User: The target is a LytTr DNA-binding domain protein from Paenibacillaceae.

Target sequence: MKENYEIFGVKVVGEKEYGEHEFFSIEDIYFIDIWSPKKNYHVPRIHTKDGTYTVPLTLEAFKKGFSCFSHFVQLDNGNLVNIKQIERVVETAYATTVHFKNCKESANVSRNKKHIITHILDRDRRPK

Starting minibinder: MDIFKLYSKEQIEKVQKAAEELRKKPDLTFEEYDKEVQKLIKELKKHGIPEEFIILALIIRPKQ

Computed backbone of the complex, before any changes:
Amino acid sequence: MKENYEIFGVKVVGEKEYGEHEFFSIEDIYFIDIWSPKKNYHVPRIHTKDGTYTVPLTLEAFKKGFSCFSHFVQLDNGNLVNIKQIERVVETAYATTVHFKNCKESANVSRNKKHIITHILDRDRRPK
Amino acid sequence: MDIFKLYSKEQIEKVQKAAEELRKKPDLTFEEYDKEVQKLIKELKKHGIPEEFIILALIIRPKQ
């Protein structure tokens, strides 16, 4: 599928603070995790080039709607990662994370999901 | 893969119209927006439109 779509979402401007409704491009999404702005309330936290957004859906409902986009892949419990946007993989003794250009946040990769990003691991092992 | 070609014109038009009307409502709090989204999902399911398509079409649009 081509990435010529926008999402209508709400900007996240603080730990428990909503901003305005905005359209943002799906291709600018780095990854999605879970945000809990209040007790017993869990919504997607969508990390993009232009900031962080949310939608009034569960992560599971969001994944169900996004199942047509094969490059959005779950790499750990509670995330959905745009594998086209992964810039670098970092492995330590206790964690594997994927990183995105100009993004402070990273996404966890469970051990049983490492095979999905193997091509990036091989690329990063080569001298540059 | 074109996700909108999997469904009838009538299904696509109904969901797209609902999404457009939702996006025109100014000054909704996030909680009010959530209630409107859930209401539309329930309503559109009654017309035989799969939930995953409703969810996708309510929040997503072509850039063109």

Every structure and effect here comes from computational prediction, with nothing measured in a lab.

What does the binder edit P62A do?

Model: Pro62, in the binder's strand, rests against target Tyr5. The predicted effect is neutral, so the starting design remains the baseline. Alanine reaches the same tyrosine, suggesting that the proline ring is dispensable.

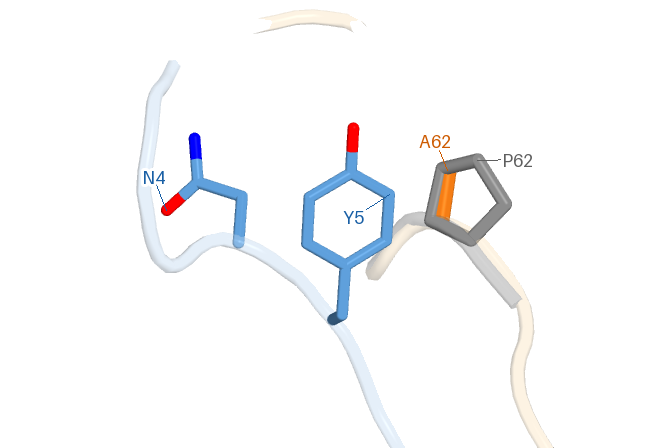
P62A is shown with the old side chain in gray, the new one in orange, and target Asn4 and Tyr5 in blue. Here and below, any dashes link polar atoms that lie close in one sampled model; the discussion ignores those that don't recur across predictions.

User: What about R23M/D34E?

Model: Arg23, in the binder's first helix, touches target Phe8 and Phe23. Asp34, in the second, hydrogen-bonds to target Tyr41 and touches Pro56. The pair gives a predicted gain and becomes the baseline. Met23 keeps both phenylalanines, while Glu34 keeps the aspartate's contacts and also lies against Tyr41. Its extra reach may help, but neither edit is tested alone.

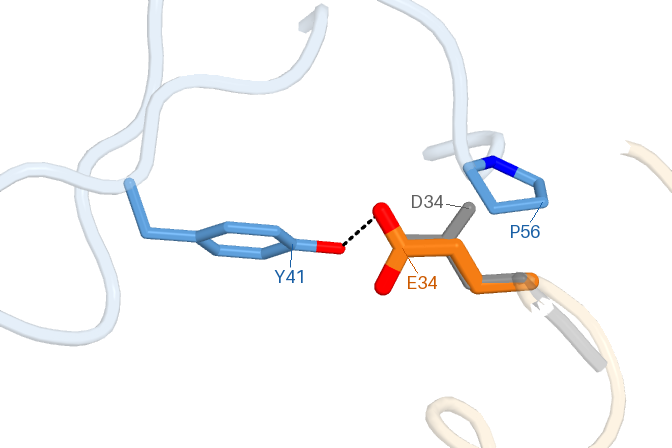
D34E is shown beside target Tyr41 and Pro56.

User: And Y33Q?

Model: Tyr33, in the binder's second helix, hydrogen-bonds to the backbone of target Phe8 and touches Phe8, Val10, His21 and Pro56. This mutant is a predicted loss. Glutamine keeps only Pro56, and binder Glu34 loses its hold on target Tyr41. In this setting, the ring probably fills space that glutamine leaves open.

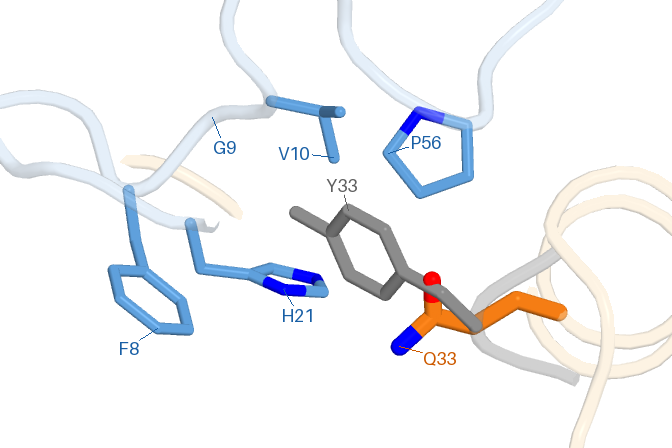
Y33Q is shown with target Phe8, Val10, His21 and Pro56.

User: How does F30L/Y33Q fare?

Model: Binder Phe30, also in the second helix, nestles among target Val10, Tyr18, Tyr41, Val43, Thr54, Val55 and Pro56, beside the patch that binder Tyr33 covers. The predicted effect is strongly negative. Leu30 loses Val10, Tyr18 and Val55, and Gln33 bonds to target His21 but leaves Phe8 and Val10. Shrinking both rings likely strips away too much hydrophobic contact.

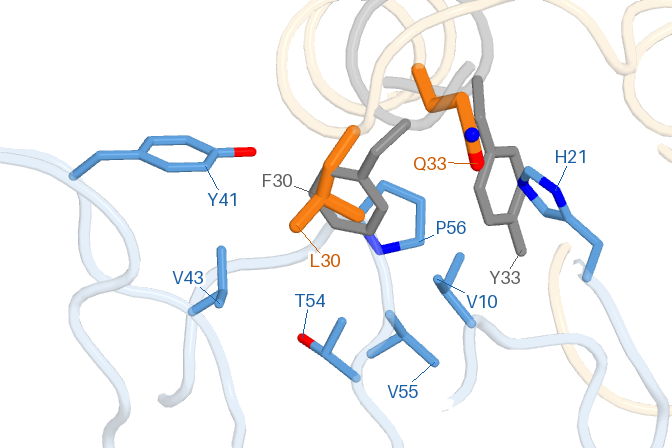
F30L/Y33Q is shown with target Val10, His21, Tyr41 and Pro56.

User: What happens with F30I?

Model: Binder Phe30 fills that largely hydrophobic target pocket. A large predicted loss follows. Isoleucine reaches only target Val10 and Tyr18, so being greasy seems insufficient: a short, branched side chain cannot span the pocket as a flat ring does.

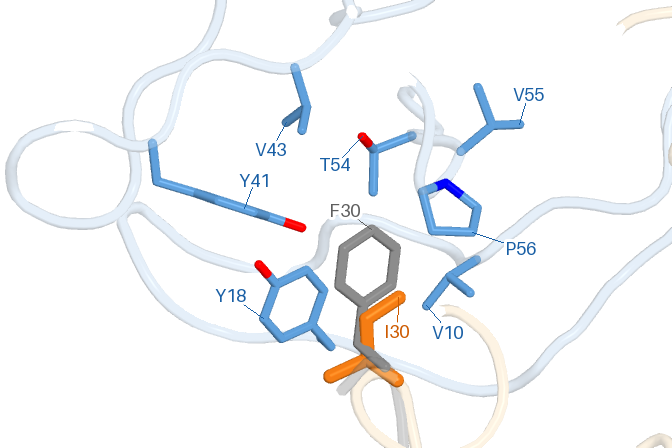
F30I is shown among target Val10, Tyr18, Tyr41 and Val43.

User: And L28Y/F30Y?

Model: Binder Leu28, in a loop, only grazes target His21, while Phe30 occupies the pocket. The predicted effect is negative. The backbone of Tyr28 bonds to His21, and Tyr30 bonds to target Tyr41 but loses Val43, Thr54 and Val55. The hydroxyl may suit the pocket poorly, though the two edits cannot be separated.

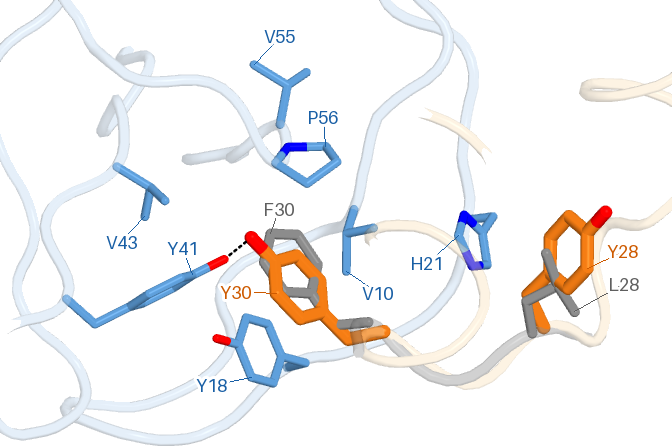
L28Y/F30Y is shown with target Tyr18, His21, Tyr41 and Val43.

User: What does F4Y/F30Y/Y33L do?

Model: Phe4, near the binder's N-terminus, touches target Tyr5, while binder Phe30 and Tyr33 share target Val10 and Pro56. This is a large predicted loss. The binder cannot be placed reliably, so there are no new contacts to explain it.

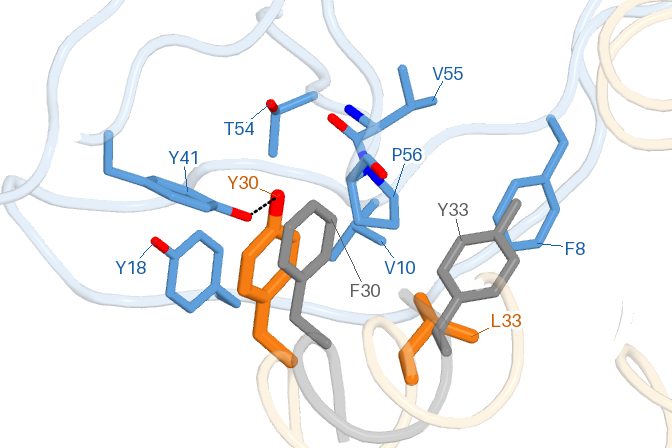
F30Y and Y33L are shown with target Phe8, Val10, Tyr41 and Pro56.

User: What about P26T?

Model: Pro26, in the loop between the binder's first two helices, makes a backbone hydrogen bond to target His21. The predicted effect is positive, and the edit joins R23M/D34E in the baseline. Threonine lies against target Phe8 and His21 in place of that bond, probably extending the contact surface along these rings.

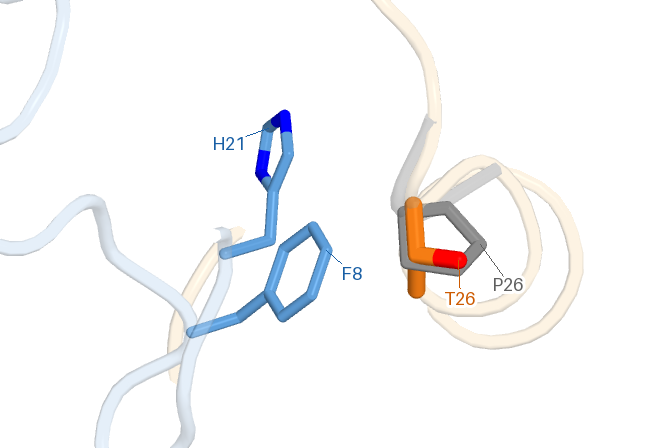
P26T is shown beside target Phe8 and His21.

User: How does F30L/V37I/F53H fare?

Model: Binder Phe30 sits in the pocket, Val37 touches target Pro56 from farther along the same helix, and binder Phe53, in the third helix, has no lasting contact. Together the edits bring a predicted loss. Leu30 gives up target Val43 and Val55, Ile37 keeps Pro56, and His53 finds no partner. Poorer pocket filling is the likeliest cause, though this mutant does not isolate it.

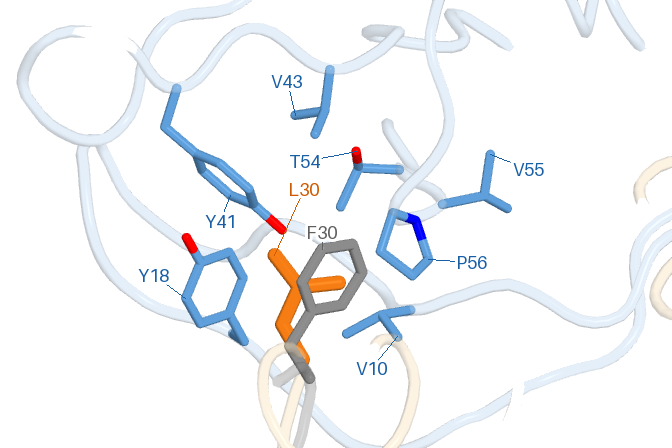
F30L is shown with target Tyr41, Val43, Val55 and Pro56.

User: And T29S/Y33Q/V37I?

Model: The binder's loop residue Thr29 has no steady partner, Tyr33 covers the patch around target Phe8, and Val37 meets target Pro56. The prediction is essentially unchanged, so the baseline stays. Ser29 remains unengaged, Gln33 bonds to target His21, and both Gln33 and Ile37 touch Pro56. Glutamine seems better tolerated here, perhaps because of the bulkier Ile37 or the Thr26 now in the binder.

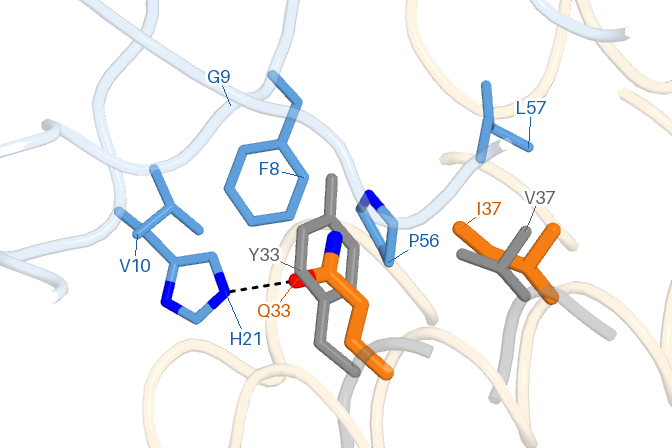
Y33Q and V37I are shown with target Phe8, His21, Pro56 and Leu57.

User: What happens with L22M/F30A/L56F?

Model: Binder Leu22 brushes target Phe8, Phe30 fills the pocket, and Leu56, in the third helix, lies against target Gly65 and Phe66. The predicted effect is strongly negative, and no dependable arrangement emerges. Alanine would presumably leave the pocket empty and Phe56 might crowd its site, but neither idea can be checked against contacts.

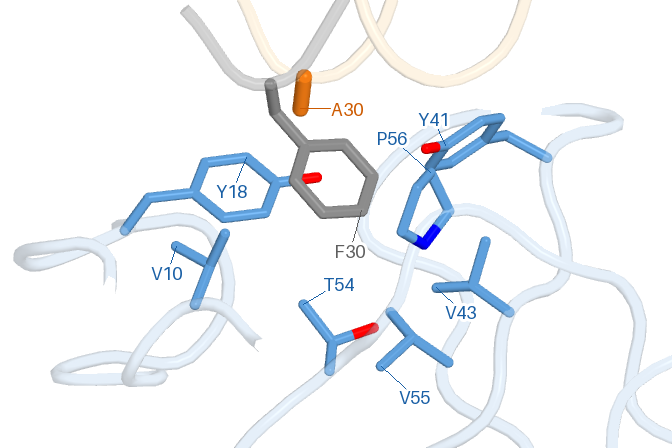
F30A is shown among target Val10, Tyr18, Tyr41 and Val43.

User: What about F30L alone?

Model: Binder Phe30 spans the pocket from target Val10 to Pro56. The result is a large predicted loss. Leucine holds only target Tyr18, Tyr41 and Thr54. With no other edit involved, this supports the idea that the pocket needs the size and shape of the phenyl ring.

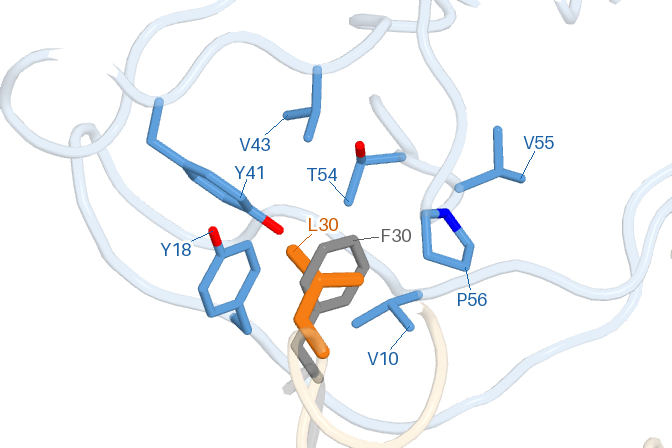
F30L is shown with target Val10, Tyr18, Tyr41 and Thr54.

User: And Y33Q/I60M?

Model: Binder Tyr33 bonds to the backbone of target Phe8 and covers the nearby patch, while Ile60, in the binder's strand, touches target Tyr5. The predicted effect is sharply negative. Gln33 retains only target Pro56, and Met60 trades Tyr5 for target Ile7, Ile26, Phe66 and Phe69. Binder Thr26 also loses Phe8, and Val37 loses Pro56. Methionine's new contacts apparently do not offset this loosening, though either edit could contribute.

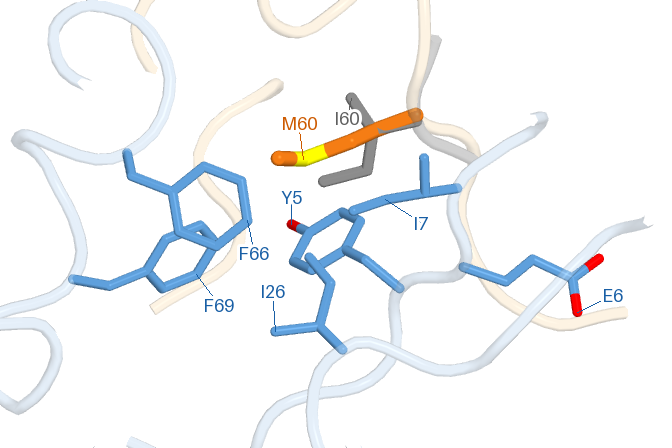
I60M is shown with target Tyr5, Ile7, Ile26, Phe66 and Phe69.

User: What does Y33K do?

Model: The ring of binder Tyr33 meets target Phe8, Val10, His21 and Pro56. Replacing it gives a large predicted loss. Lysine touches only Pro56, and binder Thr26 slips off Phe8. A flexible, charged side chain probably suits this mostly nonpolar patch badly.

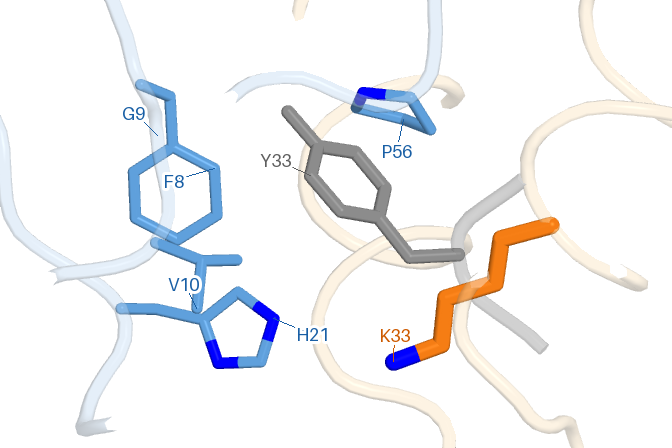
Y33K is shown beside target Phe8, Val10, His21 and Pro56.

User: How about E34Y?

Model: Binder Glu34 hydrogen-bonds to target Tyr41 and rests against it and Pro56. Here the predicted effect is negative. Tyrosine contacts target Pro56 and Leu57 and abandons Tyr41. Both aspartate and glutamate can accept a hydrogen bond from Tyr41, which may be what this position needs.

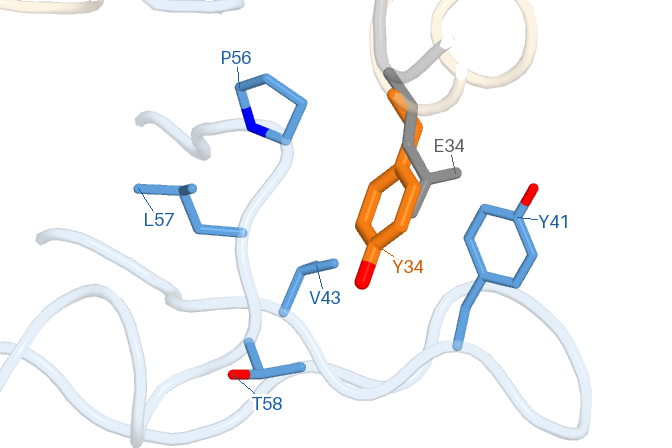
E34Y is shown with target Tyr41, Pro56 and Leu57.

User: And R61H?

Model: Arg61, in the binder's strand, holds target Glu6 through a backbone hydrogen bond and a salt bridge, and touches target Phe23. The mutant shows a large predicted loss. Histidine preserves the backbone bond and the Phe23 contact, but the salt bridge disappears. Being shorter and mostly uncharged, it likely cannot replace arginine opposite the glutamate.

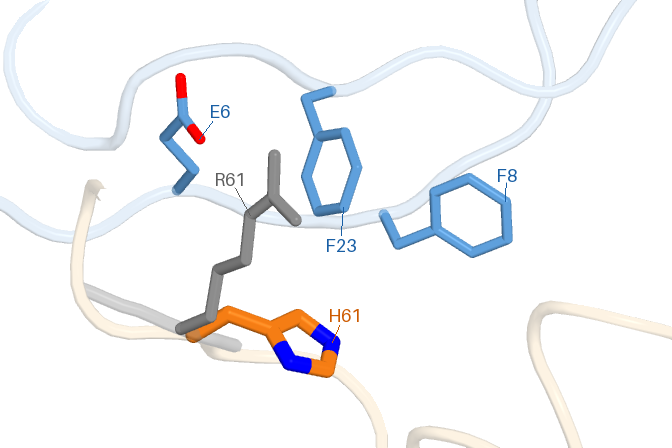
R61H is shown with target Glu6, Phe8 and Phe23.

User: What happens with M23R/Y33Q/V37I?

Model: Binder Met23 touches target Phe8 and Phe23, Tyr33 covers target Phe8, Val10, His21 and Pro56, and Val37 also meets Pro56. This mutant is a predicted gain and becomes the baseline. The restored Arg23 keeps both phenylalanines, Gln33 bonds to His21 and touches Pro56, and Ile37 extends to target Leu57. The hydrogen bond and added packing may make up for the missing ring, but no single edit can take the credit.

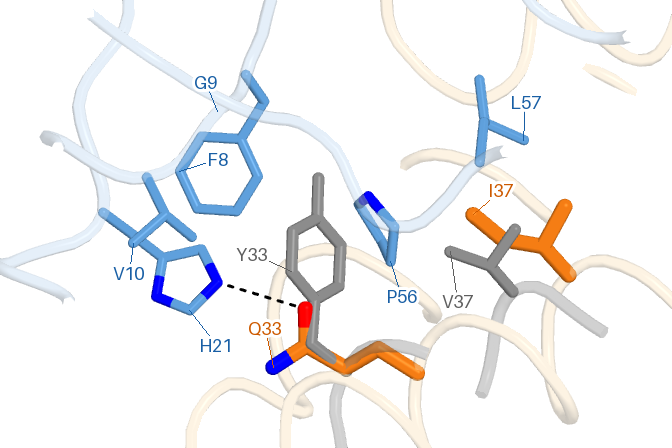
Y33Q and V37I are shown beside target His21, Pro56 and Leu57.

User: What about Q11K/F30L/I60M?

Model: Gln11, in the binder's first helix, has no regular target contact, Phe30 fills the pocket, and Ile60 touches target Tyr5. The predicted effect is negative, so the baseline holds. Lys11 stays unengaged, and Met60 shifts to target Ile7, Phe66 and Phe69. Leu30 gains a backbone bond to target Tyr41 but loses Val10, Val43 and Val55. An underfilled pocket is again plausible, though the other edits may matter.

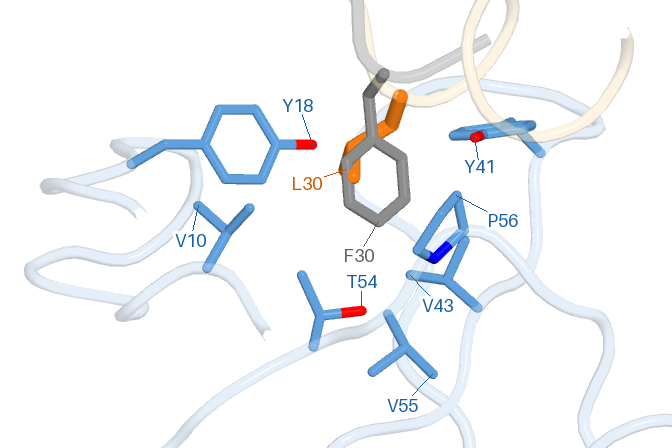
F30L is shown among target Val10, Tyr41, Val43 and Val55.

User: Which design is best overall, and what does this target want from a binder?

Model: The best design carries P26T/Y33Q/D34E/V37I, with Arg23 as in the starting binder. It shows a large predicted gain over the start, and its interface is modelled with confidence.

Final sequence: MDIFKLYSKEQIEKVQKAAEELRKKTDLTFEEQEKEIQKLIKELKKHGIPEEFIILALIIRPKQ

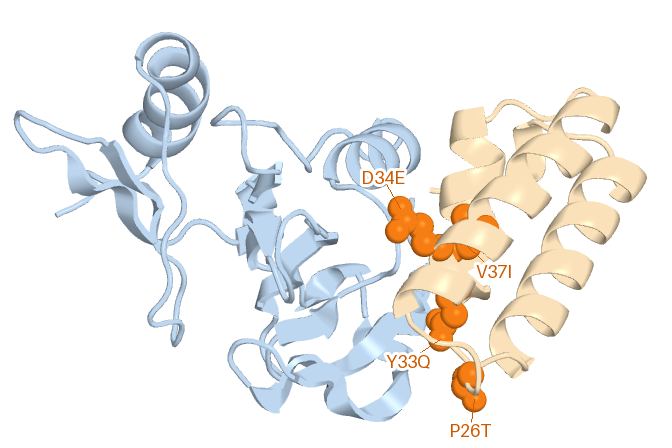
The final complex is shown with the target in pale blue, the binder in pale orange, and the side chains that differ from the start as orange spheres.

The predictions favor phenylalanine at binder position 30, filling the pocket lined by target Val10, Tyr18, Tyr41, Val43 and Thr54 through Pro56. They also favor arginine at 61, forming a salt bridge with target Glu6 where the two backbones pair.

Around these anchors, they favor threonine at 26 against target Phe8 and His21, and an acidic side chain at 34 facing target Tyr41. Position 33 accepts tyrosine, or glutamine when the binder also carries Thr26 and Ile37, the latter lying against target Pro56 and Leu57. Position 62 tolerates alanine.

The predictions argue against leucine or isoleucine at 30, lysine at 33, tyrosine at 34, histidine at 61, and glutamine at 33 without its accompanying edits. Tyrosine or alanine at 30 and methionine at 60 appear only in combinations with predicted losses, so the case against each is less direct.